# Substitutions in a minibinder against a putative SAM-dependent methyltransferase

A lone glutamate sits among the many lysines of this site on the target, a putative SAM-dependent methyltransferase. The surface is mostly helical, with nonpolar patches between the charges, and the binder is an 89-residue miniprotein. All structures and binding outcomes here are computed, and none has been checked by experiment.

Target sequence: MIYANKKVQQSKNTAAQTAKIIANVMALEEKNLIRISGQEIFLYPELWKDKISALNWIKCLHLYCMLKKRFKESDPLYFKHFSTEEPLGSYKNKKARLLIDF

Starting binder: NENEEDEVDVGEAAERGEEIPPEELPKYFSREVMIWLIVAILEYIYGLDEKEVEKLRKRAEKMSTQQLVEALVDALIRMDAYLDANANQ

Each mutant is built on the parent sequence, meaning the best design so far, and compared with it. Substituted positions always belong to the binder.

Mutant 1. E to G at position 19, in a loop facing the target, is predicted to favor binding. The glutamate rests against target N13, whereas glycine only grazes target N13, T14 and Q17. Binder I20 gains a backbone hydrogen bond with target N13, and binder E18 loses one to target Q17. Glycine's flexibility may let the loop make the new bond. This mutant becomes the parent sequence.

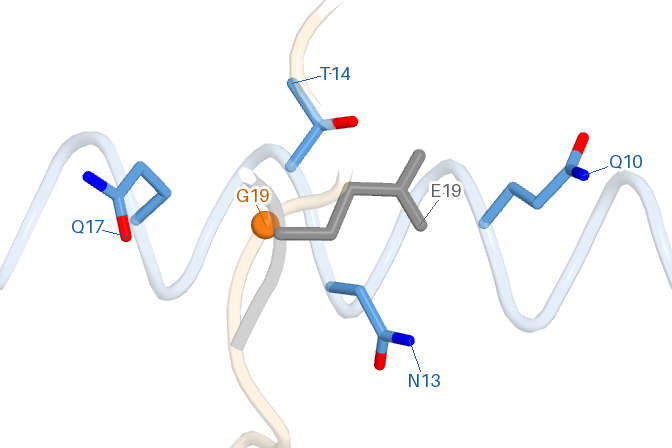
E to G at position 19 near target Q10, N13, T14 and Q17, with the old side chain in gray, the new in orange and target residues in blue. The close-ups each come from a single predicted structure, whose polar contacts are dashed; the text follows the consensus of the predictions, so the two can differ.

Mutant 2. Together, W to Q at position 36, I to V at 77 and L to F at 83 greatly weaken the predicted interaction. Position 36 loses its packing against target K68, and position 77 against target S11 and K12, although the phenylalanine adds target M66. Lost nonpolar surface on two binder helices is a likely cause, but the substitutions' shares cannot be separated.

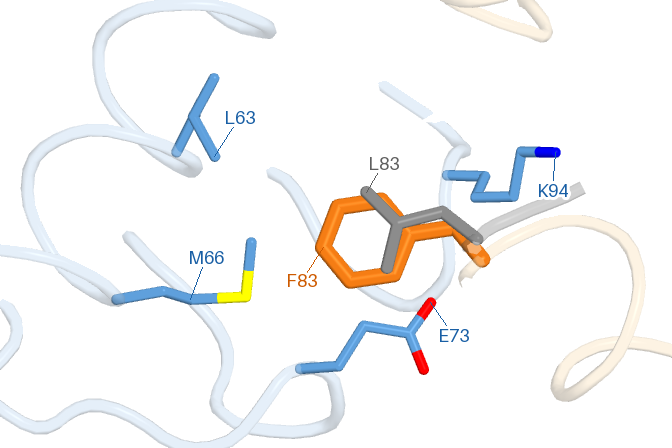
L to F at position 83, with target L63, M66, E73 and K94.

Mutant 3. Carrying P to A at position 22, I to F at 77 and D to E at 80, the binder is predicted to bind far worse than the parent sequence. Alanine keeps target K12 but loses A16, and position 80 gives up its salt bridge with target K59. The phenylalanine still meets target S11 and K12. Several losses may add up here.

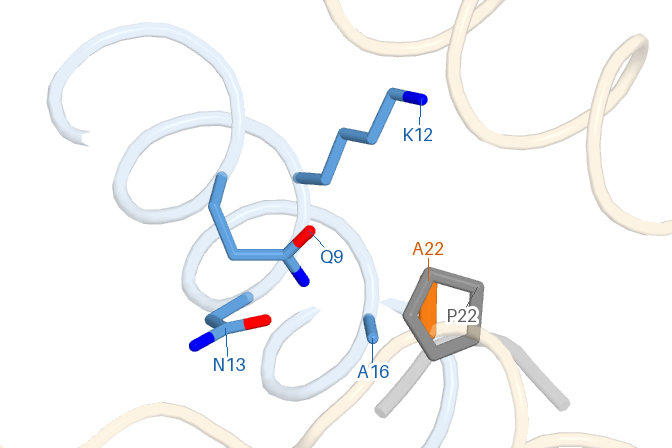
P to A at position 22, with target Q9, K12, N13 and A16.

Mutant 4. All told, the mutant with A to V at position 13 and G to N at 19 is expected to bind more weakly. Valine reaches target I52 as well as L55, but the backbone bond between binder I20 and target N13 disappears. The added nonpolar contact apparently does not offset the change in the loop.

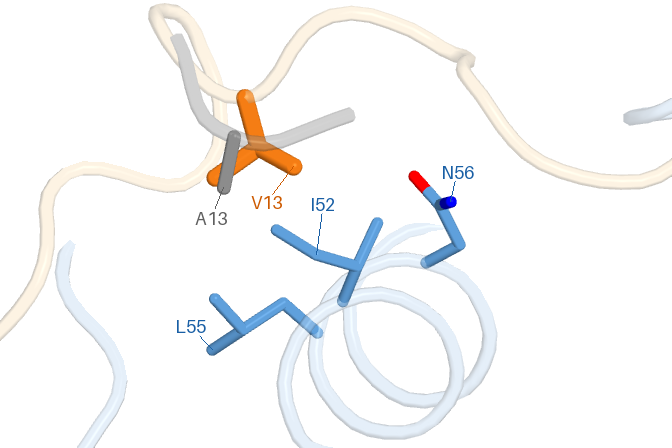
A to V at position 13, with target I52, L55 and N56.

Mutant 5. With I to M at position 20 and D to E at 80, computed affinity is on par with the parent sequence. Methionine keeps the backbone bond to target N13 and lies against target A16, Q17 and K20, while glutamate retains the salt bridge to target K59. Both preserve the chemistry of the residues they replace.

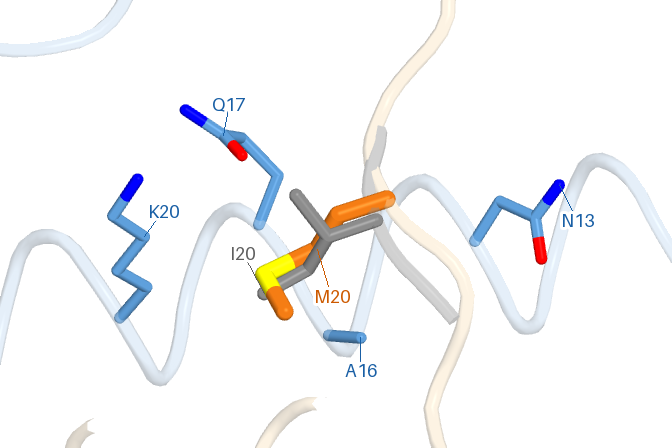
I to M at position 20, with target N13, A16, Q17 and K20.

Mutant 6. N to H at position 3 has a neutral influence on predicted binding. The asparagine, near the binder's N terminus, has no stable partner, and histidine only brushes target R97.

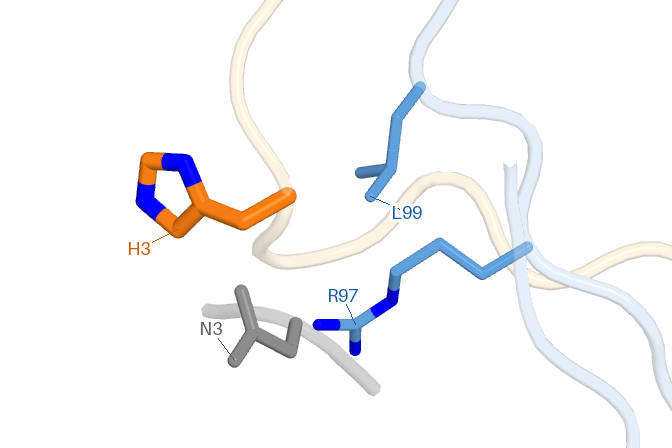
N to H at position 3, with target R97 and L99 and the old binder laid onto the new pose.

Mutant 7. Combining R to I at position 16 with I to W at 20 sharply weakens the modelled interaction. Tryptophan keeps target A16 and K20 but loses Q17 and the backbone bond to N13. Position 16 gives up only a faint contact with target I52, so the likelier cause is an indole ring too bulky for the loop's fit.

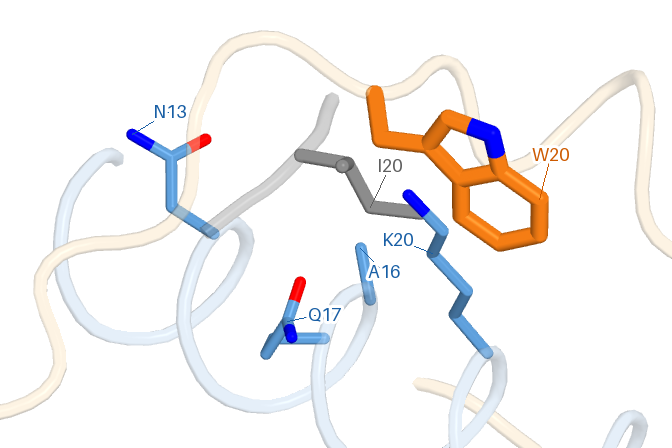
I to W at position 20, with target N13, A16, Q17 and K20.

Mutant 8. Carrying E to Q at position 15 and E to K at 32, the binder is predicted to bind like the parent sequence. Neither position holds a lasting contact with the target before or after. A hydrogen bond appears between binder Y44 and target E73, without evident benefit.

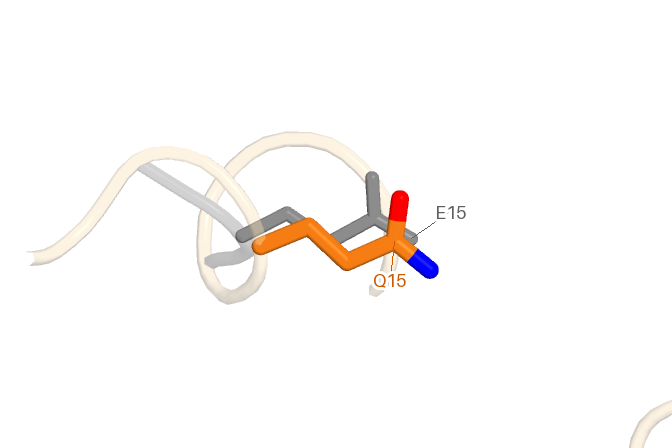
E to Q at position 15, with no target residue close enough to draw.

Mutant 9. The mutant with A to M at position 13 and P to E at 22 is expected to bind more weakly. Methionine meets target L55 just as alanine does. Glutamate, however, only skims target K12 and A16, where proline sits closely, and binder I20 loses target Q17. A compact nonpolar ring seems to suit this spot better than a charge, despite the nearby lysine.

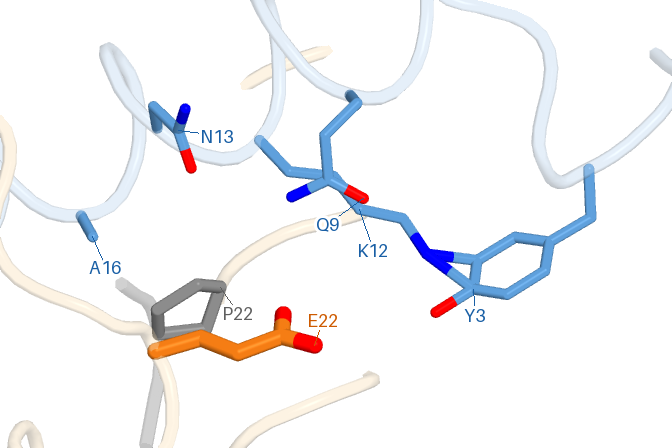
P to E at position 22, with target Y3, Q9, K12, N13 and A16.

Mutant 10. In silico, D to S at position 6 leaves affinity level with the parent sequence. Both residues make only glancing contact with target A96 and R97, suggesting that the aspartate's charge contributes little.

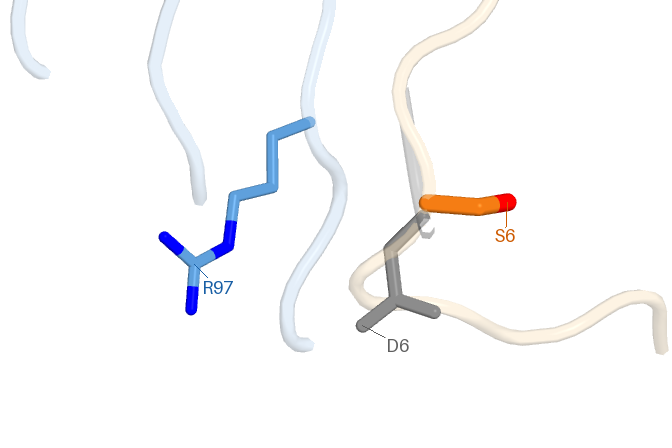
D to S at position 6, with target R97.

Mutant 11. D to G at position 6 with I to T at 41 is predicted to favor binding. Glycine stays loosely beside target A96 and R97, and threonine largely relinquishes target L67. The gains lie elsewhere: binder E2 forms a salt bridge with target K51, and binder Y44 a hydrogen bond with target E73. A more flexible N-terminal loop may help, although neither substitution is tested alone. Both enter the parent sequence.

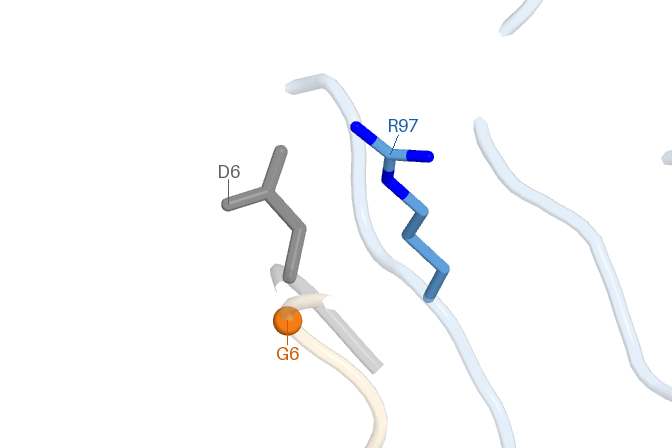
D to G at position 6, with target R97.

Mutant 12. E to F at position 7, E to R at 43 and L to F at 76 together greatly weaken the predicted interaction. Arginine trades a salt bridge with target K69 for a hydrogen bond to the backbone of target L67. Position 7 shifts from target K95 to A96 and R97, while position 76 keeps target A15, T18 and A19. Binder I20 loses its packing against target A16 and Q17, and its backbone bond moves from N13 to A16. Removing acids beside lysines and disturbing this loop may both matter.

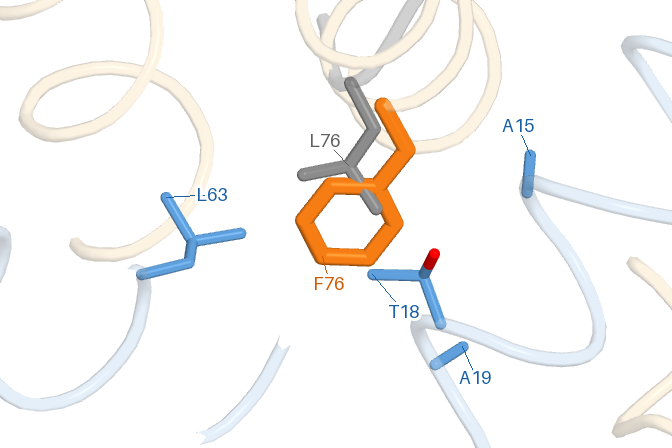
L to F at position 76, with target A15, T18, A19 and L63.

Mutant 13. Carrying A to D at position 14, the binder is expected to bind like the parent sequence. Where alanine makes only light contacts, aspartate presses against target T14 and pairs with target K59. Binder D80 loses its own salt bridge to that lysine, so the exchange probably cancels out.

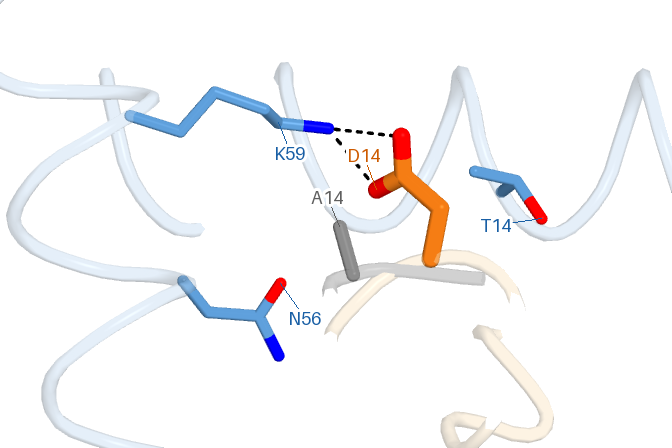
A to D at position 14, with target T14, N56 and K59.

Mutant 14. Overall, the mutant with A to G at position 14, G to A at 17 and A to K at 40 is predicted to bind no differently. The first two positions remain marginal contacts. Lysine keeps alanine's contact with target L67, plausibly through its aliphatic stem. Binder Y44 loses its hydrogen bond to target E73 at no apparent cost.

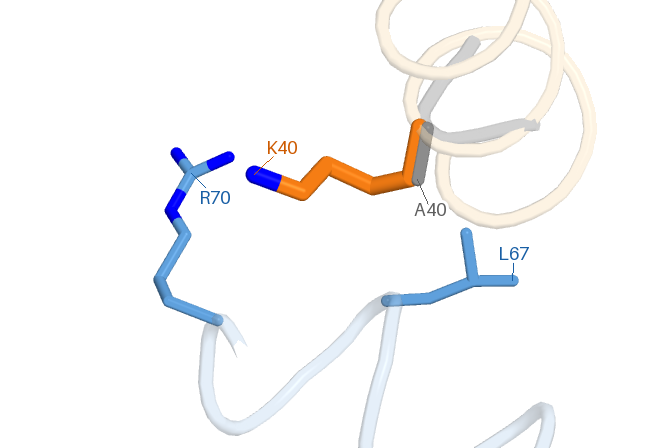
A to K at position 40, with target L67 and R70.

Mutant 15. With G to H at position 19, computed affinity is about that of the parent sequence. Binder I20 loses its backbone bond to target N13 and its contact with Q17. Unlike glycine, though, histidine lies against target N13 and hydrogen-bonds to T14, which may compensate.

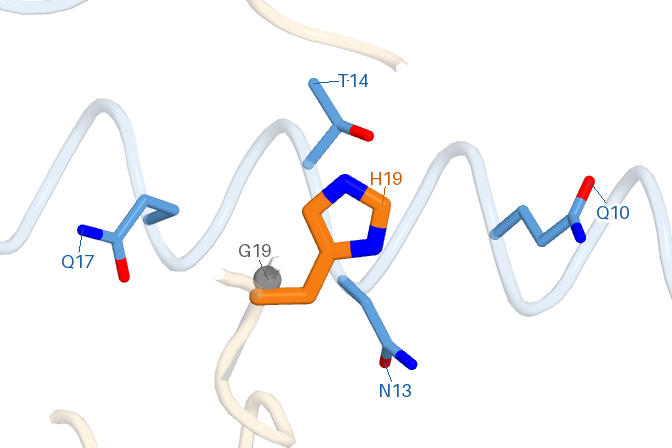
G to H at position 19, with target Q10, N13, T14 and Q17.

Mutant 16. G to E at position 6, P to T at 21 and T to I at 41 together disfavor predicted binding. The glutamate takes over target K51 from binder E2, position 21 stays peripheral, and isoleucine regains target L67. Binder E5 gains a salt bridge with target R97, but the hydrogen bonds from binder I20 to target N13 and binder Y44 to target E73 vanish. These losses may outweigh the gains.

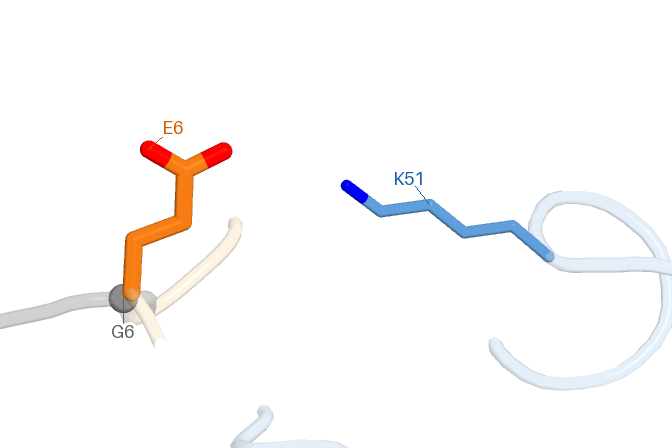
G to E at position 6, with target K51.

Mutant 17. On its own, G to N at position 19 weakens the modelled interaction. The backbone bond from binder I20 to target N13 is lost again, and asparagine merely brushes target Q10 and N13. It seems to lack histidine's local compensation, even though binder E18 gains a salt bridge with target K20.

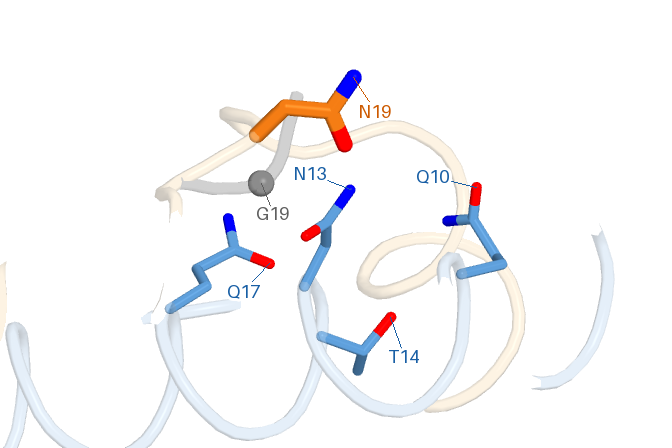
G to N at position 19, with target Q10, N13, T14 and Q17.

Mutant 18. Carrying L to I at position 25, the binder is predicted to bind much like the parent sequence. Isoleucine loses target K20 but still covers target A16 and A19, a small nonpolar patch that appears to accept either isomer.

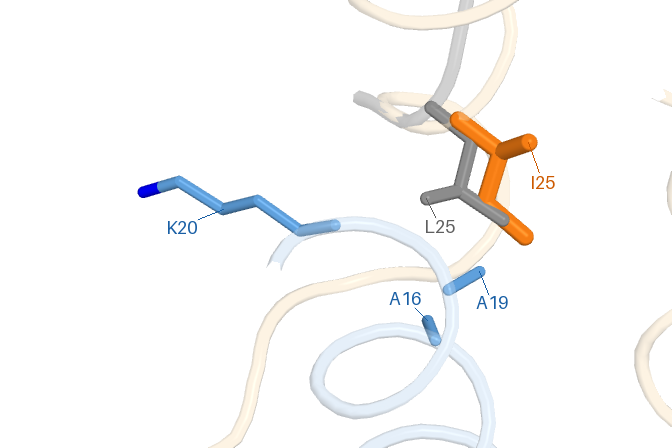
L to I at position 25, with target A16, A19 and K20.

Mutant 19. All told, the mutant with I to L at position 20, F to L at 29 and Y to K at 44 is predicted to bind more strongly. Binder L20 keeps the backbone bond to target N13 and the packing against A16, Q17 and K20, and binder L29 still covers target A19 and A23. Lysine stays against target M66 and replaces tyrosine's hydrogen bond to target E73 with a salt bridge. That charge pair is a plausible source of the gain, though no mutant isolates it. All three substitutions are carried forward.

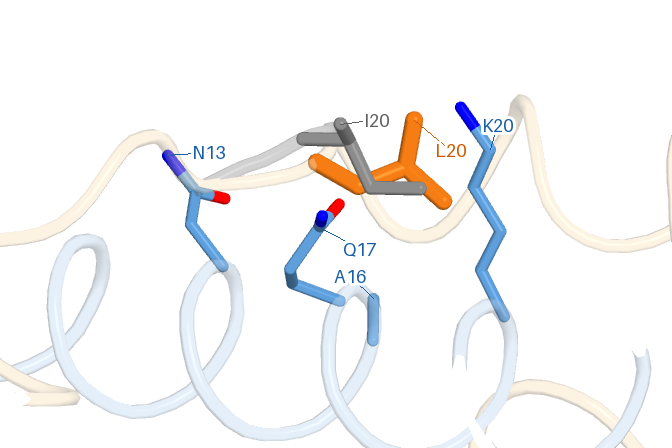
I to L at position 20, with target N13, A16, Q17 and K20.

Mutant 19 is the best design overall and is predicted to bind far better than the starting binder, with a confidently modelled interface. It differs from the start by G6, G19, L20, L29, T41 and K44.

Final binder: NENEEGEVDVGEAAERGEGLPPEELPKYLSREVMIWLIVATLEKIYGLDEKEVEKLRKRAEKMSTQQLVEALVDALIRMDAYLDANANQ

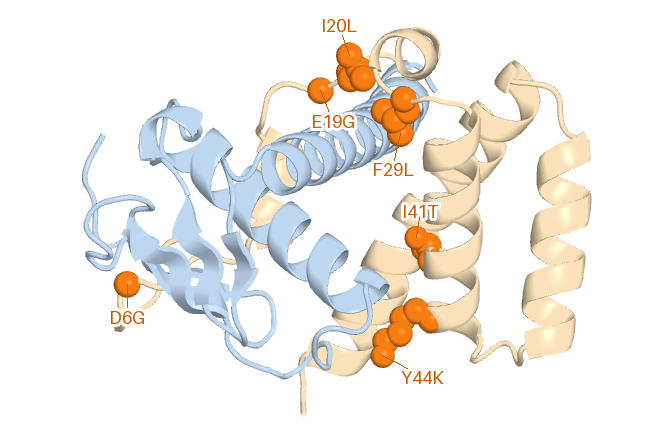
The whole final complex, with the target in pale blue, the binder in pale orange and side chains that differ from the start as orange spheres.

The predictions favor a binder that covers the target helix from S11 to M26 with nonpolar side chains. Binder position 20 suits leucine, isoleucine or methionine, with glycine at 19 apparently helping its backbone bond to target N13. Binder P22, L25, L29, L76 and I77 extend this cover, and binder W36 spans target M26, Y64, L67 and K68. Binder V8 and V10, never varied here, add backbone bonds to target A96 and K94.

Around that core, the favored design matches charges: binder E2, E43, D80 and D84 pair with target K51, K69, K59 and K94, respectively, and binder K44 meets the site's lone glutamate, E73. Binder G6 and T41 are favored as a pair. The predictions argue directly against asparagine at binder position 19. With less certainty, since these changes come in combinations, they also argue against tryptophan at 20, replacing proline at 22, shrinking 36 and 77, and reversing the charge at 43.